The target was YcgJ, a putative bacterial methyltransferase. Its binding site spanned helices, strands and loops, with hydrophobic patches lying among charged side chains.

Target sequence: MKKFDKIYKYYDGAIKFFNLNKKEEIKEALKLKGDEIVLDVGGGTGRLAEFLSPESKEYYILDESEGMLSRVKKASNVFPVFGDARNLEFEDLSFDIAIMSDTIHHIKNHEKLFEEIARVLKPNGRLLILDFEKYNFKTRILRACEFFLFGKTYFMTSDEARSLTEKYFKIVDFIKKGYYYIIVGEKNV

The starting design was a 66-residue minibinder: MSRRRRLTLAEVRARQVGPIVSPDGLSATVYTRDESGEVVAREVRYTPADQARFLLEALKRELLGF

The two are predicted to dock like this:
């Protein structure tokens, strides 16, 4: 009992240090109505899907790891899809919403990534990006952890990410939160 | 080289049968439906990279509020 209390206090301190509730930030920014068809790019084991799919019509989790996708919790409107985000096997204009949360920094060739996301989004479809500032000291901590596990990463500043997003989308929300940022872009018709 | 086929969402859903994770948690059998309607099985053994991602996701869930 006391051992777990001490461990929990260390985790609580770490949570306060990072000061992020990712799932709540995404939910607030998306404002799902329940009729949206959602693509979660790099969604892994579907942690966001557990939170967001009850408010979605259909929720697709794309990941390059079949191992990660095999751990997605079953739900009637959740569909794991094995694939590469830079070469999506979906028809044009398939999704209302695309989410790239904690994902964009793992992908080389951001131009191709954005081309594919823009292609599969419907007119007036929205892209949400949540990712981490390249030059922030807290991001350096996260990068060190991920580098030891996975190797090279491709972080952007929020301004770089905004500029790239603006090539394909109208920016409808841009939130800087110190070490992380949220961008919401809307596809023009 | 042939062009990669782009699927309707109906076709994507029709391919879904679902995975079964092994009792020891070290692999999964992934079942999909091919274009002829036949169910095809693949064994996916979790690589060291998969295990690292499972661990990192668990950690990030607690620290970043997934």
């Amino acid at each position: 009992m006391k051992k777990f209390d001490k461990i929990y206090k260390y985790y609580d301190g770490a949570i306060k240090f990072f000061n992020l509730n990712k799932k709540e930030e995404i939910k607030e920014a998306l404002k799902l109505k329940g009729d949206e068809i959602v693509l979660d790019v790099g969604g892994g084991t579907g942690r966001l899907a557990e939170f967001l799919s009850p408010e979605s019509k259909e929720y697709y989790i794309l990941d390059e790891s079949e191992g990660m996708l095999s751990r997605v919790k079953k739900a009637s409107n959740v569909f794991p899809v094995f694939g590469d985000a830079r070469n999506l096997e979906f028809e044009d204009l398939s999704f209302d919403i695309a989410i790239m949360s904690d994902t964009i920094h793992h992908i080389k060739n951001h131009e191709k990534l954005f081309e594919e996301i823009a292609r599969v989004l419907k007119p007036n479809g929205r892209l949400l990006i949540l990712d981490f500032e390249k030059y922030n000291f807290k991001t350096r901590i996260l990068r060190a952890c991920e580098f030891f596990l996975f190797g090279k990463t491709y972080f952007m500043t929020s301004d770089e990410a905004r500029s790239l997003t603006e090539k394909y989308f109208k920016i409808v929300d841009f939130i800087k939160k110190g070490y992380y940022y949220i961008i919401v872009g809307e596809k023009n018709v | 080289m042939s062009r990669r086929r782009r699927l309707t969402l109906a076709e994507v859903r029709a391919r879904q049968v679902g995975p079964i994770v092994s009792p020891d948690g070290l692999s999964a059998t992934v079942y999909t439906r091919d274009e002829s309607g036949e169910v095809v099985a693949r064994e996916v053994r979790y690589t060291p990279a998969d295990q690292a991602r499972f661990l990192l996701e668990a950690l990030k869930r607690e620290l970043l509020g997934f």

All structures and binding effects described here were computed, and none was measured. Each trial altered the working design, meaning the best design up to that point, and was compared with it.

## Trial 1: R53→W

The mutation R53→W weakened predicted binding and was dropped. In the binder's second helix, the arginine had formed a salt bridge with target D63 while lying against M68 and F150. Tryptophan exchanged these for contact with target L149, and neighbouring binder residues L56 and E57 also lost interactions. A bulky, neutral ring appeared to be a poor substitute beside an acidic partner.

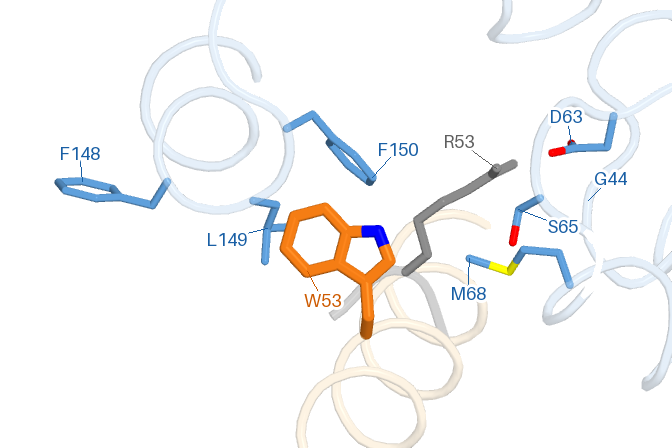
R53→W is shown near target D63, M68, L149 and F150, with the old side chain in gray, the new one in orange and target residues in blue. Throughout, dashed lines are the polar contacts of just the one model drawn; a bond that most other predictions lack is treated as absent in the text.

## Trial 2: L9→A

Predicted binding was weaker with L9→A, so leucine stayed. From the binder's first helix, it had reached into a largely hydrophobic pocket formed by target I37, Y60, F90, S94 and F95. Alanine still touched Y60 and F90 and gained a backbone hydrogen bond to Y60, but probably left too much of the pocket empty.

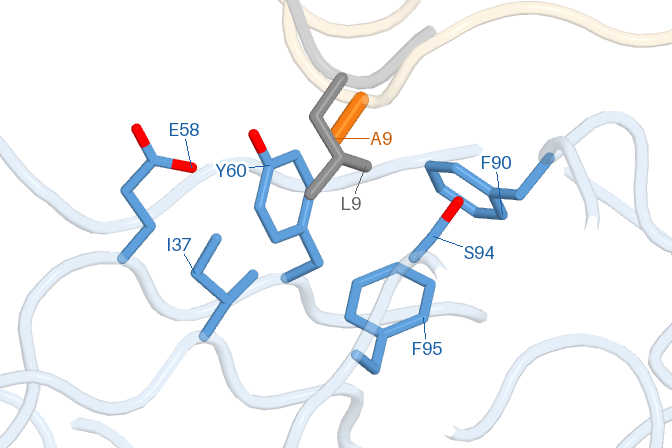
L9→A is shown with target I37, Y60, F90 and F95.

## Trial 3: R53→N

R53→N gave weaker predicted binding and was discarded. Asparagine preserved the contacts with target M68 and F150 but lost the salt bridge to D63. Tryptophan had lost it too, which suggested that this position needed arginine's charge and reach.

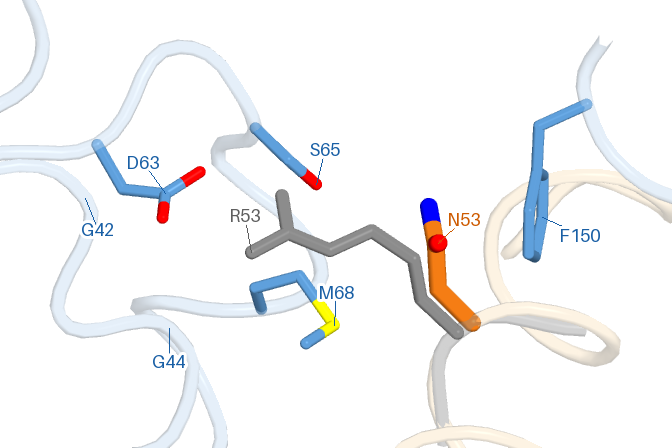
R53→N is shown with target D63, M68 and F150.

## Trial 4: E57→R

The charge reversal E57→R weakened predicted binding and was not kept. Glutamate, in the second helix, had hydrogen-bonded to target T45, including its backbone. Arginine instead engaged target D63 and the backbone of G42. These bonds apparently did not make up for leaving T45, perhaps because binder R53 already paired with target D63.

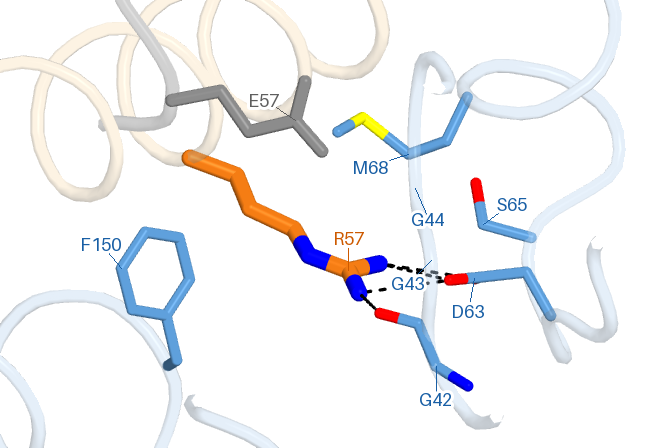
E57→R is shown with target G42, D63, M68 and F150.

## Trial 5: Q16→Y

Q16→Y strengthened predicted binding and entered the working design. In the loop after the first helix, glutamine had touched target F79 and hydrogen-bonded to the backbone of P80. Tyrosine simply rested against P80. Aromatic rings often pack well on proline, although the contacts alone did not explain the gain.

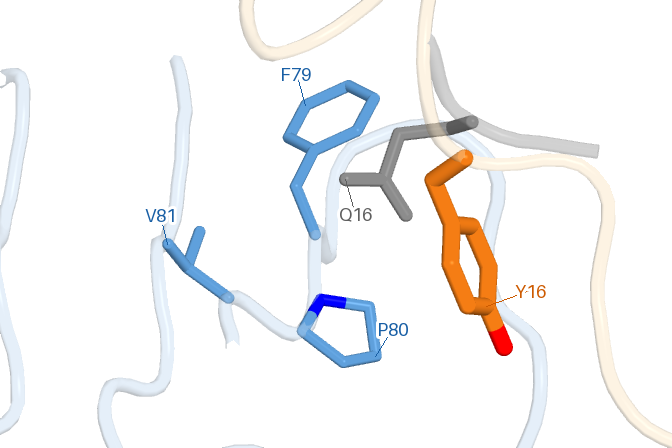
Q16→Y is shown with target F79, P80 and V81.

## Trial 6: E57→R

Repeated on the design carrying Y16, E57→R again gave weaker predicted binding and was rejected. Arginine once more abandoned target T45 for G42 and D63, supporting the inference that glutamate's hydrogen bonding to T45 suited this position better.

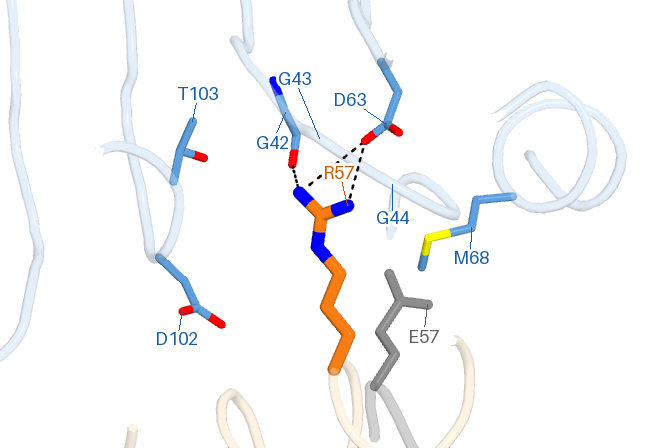
E57→R is shown with target G42, D63 and M68.

## Trial 7: R42→Q

R42→Q left predicted binding about the same, and arginine was retained. On the binder's third strand, a salt bridge to target E66 became a hydrogen bond to the same residue. A neutral polar partner seemed sufficient there.

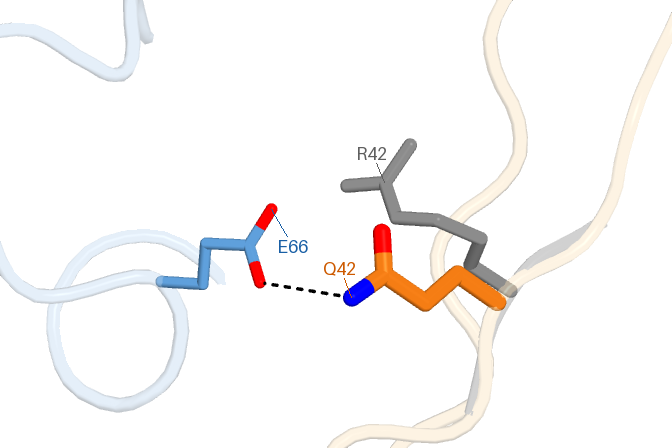
R42→Q is shown with target E66.

## Trial 8: L9→Q

With L9→Q, predicted binding weakened, and the mutation was dropped. Glutamine touched target Y60 and hydrogen-bonded to the backbone of S94, but lost I37, F90 and F95. Together with the alanine result, this suggested that the pocket favored both bulk and nonpolar character.

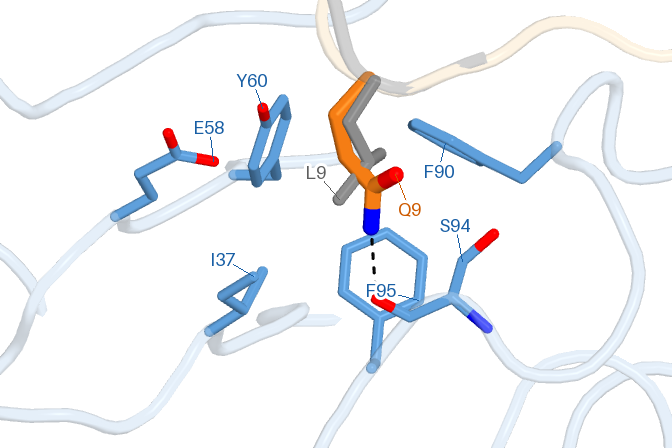
L9→Q is shown with target I37, Y60, F90, S94 and F95.

## Trial 9: F66→D

Predicted binding was essentially unchanged by F66→D, which was not adopted. At the binder's C terminus, packing against target K22 and R47 gave way to salt bridges with K23 and R47. Losses elsewhere, including the bridge from binder K60 to target D102, may have offset the new charge pairing.

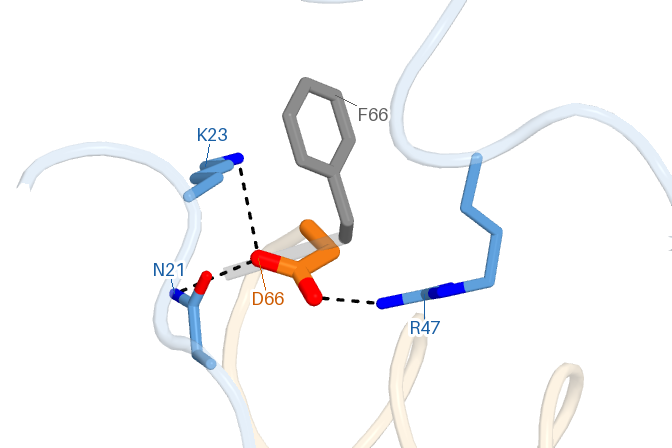
F66→D is shown with target N21, K23 and R47, with the old binder laid onto the new pose.

## Trial 10: F54→G and L56→Q

Together, F54→G and L56→Q made little difference to predicted binding, and neither was kept. Both lay in the second helix. Glycine gave up the ring's contacts with target T45, G67 and R71 and only grazed M68. Glutamine lost target L149 but stayed against E146 and F150, adding a hydrogen bond to E146. Either the lost packing was dispensable or other changes compensated.

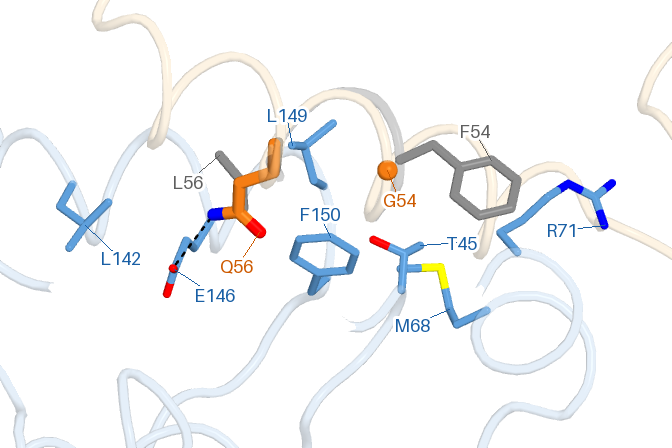
F54→G and L56→Q are shown with target T45, M68, R71, E146 and F150.

## Trial 11: A49→R

Predicted binding became stronger with A49→R, which was carried forward. Near the start of the second helix, alanine had scarcely reached target F150. The longer arginine lay against that residue and hydrogen-bonded to its backbone, and either interaction could have contributed.

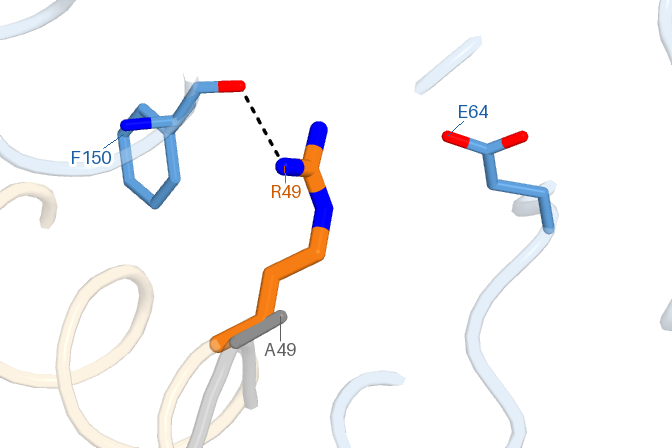
A49→R is shown with target E64 and F150.

## Trial 12: L63→M

L63→M produced no clear change in predicted binding and was set aside. Late in the second helix, leucine had only brushed target Y11 and L20. Methionine reached target F132, K138 and Y179, and its backbone hydrogen-bonded to K22 and Y179. Meanwhile, binder R49, F54 and E57 lost interactions, possibly cancelling the benefit.

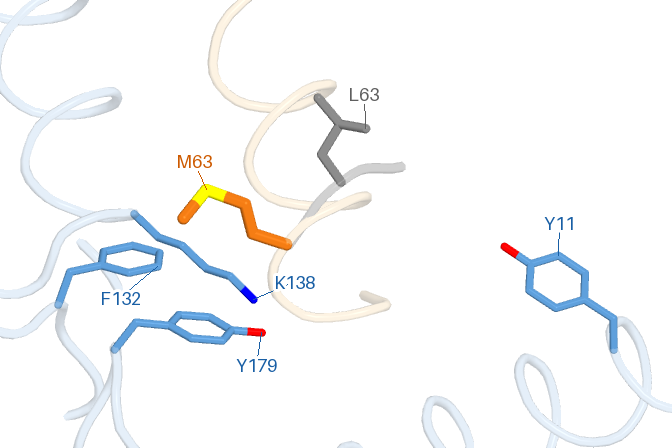
L63→M is shown with target Y11, F132, K138 and Y179.

## Trial 13: E57→Y and K60→H

The pair E57→Y and K60→H made predicted binding far weaker and was rejected. Tyrosine lay against target M68 and F150, losing glutamate's hydrogen bonds to T45 and its salt bridge to R47. One helical turn away, histidine replaced lysine's salt bridges to target D102 and E146 with a hydrogen bond to E146 and contact with L142. Dismantling this polar network probably caused the drop, but the share of each mutation was unknown.

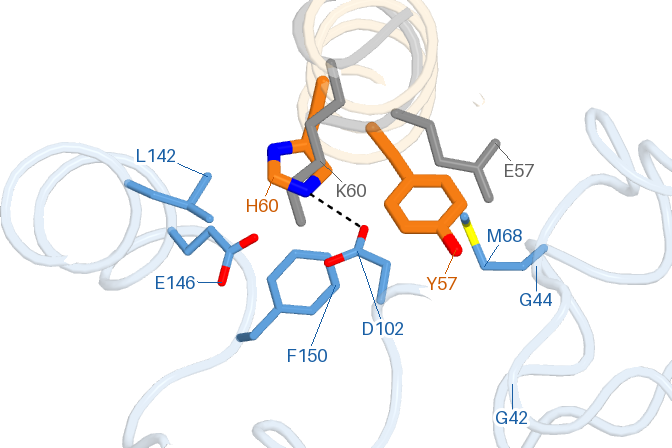
E57→Y and K60→H are shown with target M68, D102, L142, E146 and F150.

## Trial 14: P19→A and F66→L

Combining P19→A with F66→L strengthened predicted binding, and both joined the working design. Alanine, on the first strand, kept proline's contact with target S70, while nearby binder V21 gained contact with target R71. The terminal leucine held on to target K22, D102 and F132 but lost L130. These modest shifts did not clearly explain the gain. Binder R49 also lost its hydrogen bond to target F150, suggesting that bond was not essential.

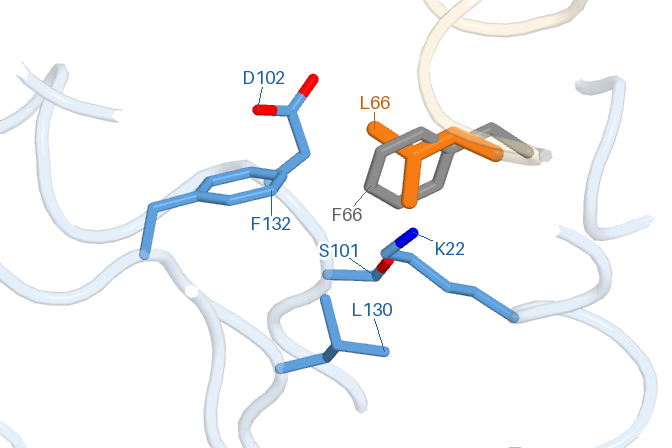
F66→L is shown with target K22, D102, L130 and F132.

## Trial 15: R49→V and L64→Y

After R49→V and L64→Y, predicted binding stayed about level, so neither was retained. Valine maintained contact with target F150. Tyrosine kept leucine's interactions with target K22, F132 and Y179, and added L142 and a hydrogen bond to the backbone of K138. Position 49 may have needed only to reach target F150, although opposing effects could not be excluded.

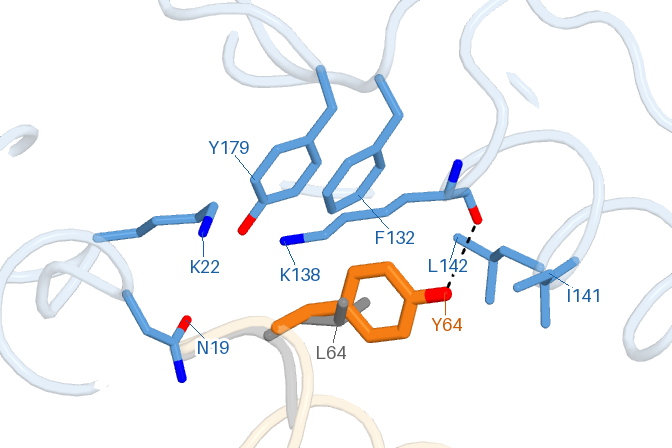
L64→Y is shown with target K22, F132, K138, L142 and Y179.

## Trial 16: R6→H

R6→H had little effect on predicted binding and was not adopted. In the N-terminal loop, arginine had formed a salt bridge with target D92 but sat close to the positively charged R119. Histidine lost the bridge and hydrogen-bonded to R119, plausibly trading an attraction for relief of a repulsion.

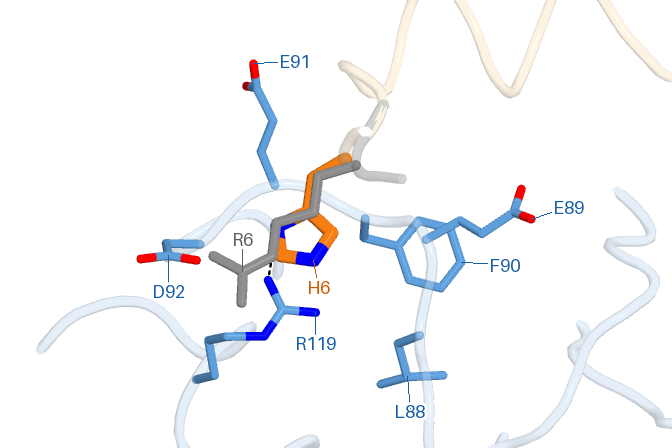
R6→H is shown with target E89, F90, E91, D92 and R119.

## Trial 17: L66→F

The reversion L66→F left predicted binding about the same, and leucine stayed. Phenylalanine regained contact with target L130 without evident benefit. This pointed to P19→A as the likelier source of the gain in trial 14, perhaps because proline fits poorly in many strands.

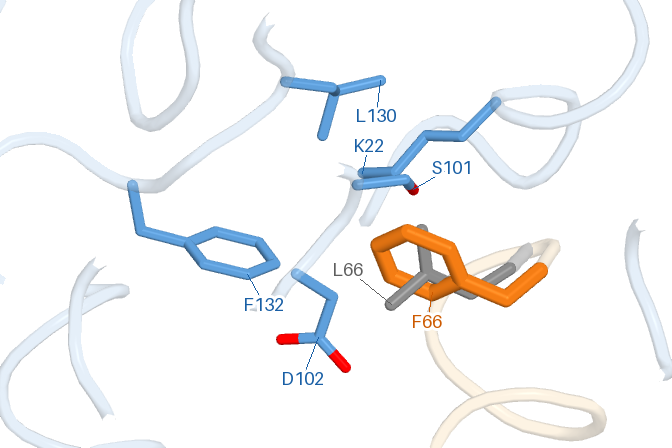
L66→F is shown with target K22, D102, L130 and F132.

## Trial 18: R15→L and L64→F

With R15→L and L64→F, predicted binding was again largely unchanged, and neither was kept. In the first helix, leucine lost arginine's salt bridge to target E89 and found no lasting partner. Phenylalanine preserved the interactions of binder position 64 and added target F18. The effects may have been small or may have cancelled.

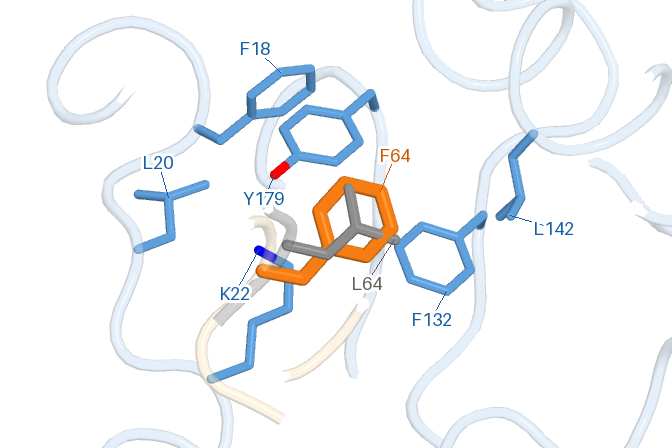
L64→F is shown with target F18, K22, F132 and Y179.

## The final design and the target's preferences

The best design emerged from trial 14 and carried Q16→Y, P19→A, A49→R and F66→L. Its predicted binding was far stronger than that of the starting design, and its interface was modelled with confidence.

Final sequence: MSRRRRLTLAEVRARYVGAIVSPDGLSATVYTRDESGEVVAREVRYTPRDQARFLLEALKRELLGL

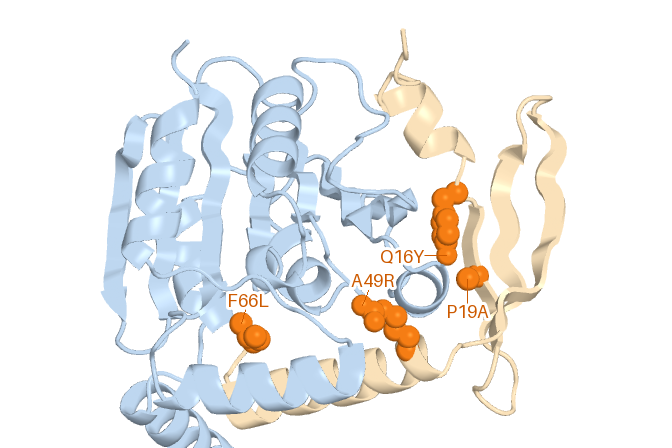
The whole final complex is shown with the target in pale blue, the binder in pale orange and the side chains that differ from the start as orange spheres.

The predictions favored a binder that combined a hydrophobic anchor with well-placed charges. Binder position 9 preferred a sizeable nonpolar side chain, leucine, in the pocket around target I37, F90 and F95. Along the second helix, position 53 preferred arginine facing target D63, and position 57 preferred glutamate facing target T45. Binder K60, beside target D102 and E146, probably belonged with these, although it was never changed alone.

The predictions also favored tyrosine at binder position 16, a side chain at 49 large enough to reach target F150, and probably alanine over proline at 19. Binder positions 6, 42, 63 and 66 tolerated the replacements tried, and extra contacts near the C terminus brought no clear gain. The changes to avoid were a small or polar residue at 9, loss of the positive charge at 53, charge reversal at 57, and joint replacement of the charged residues at 57 and 60.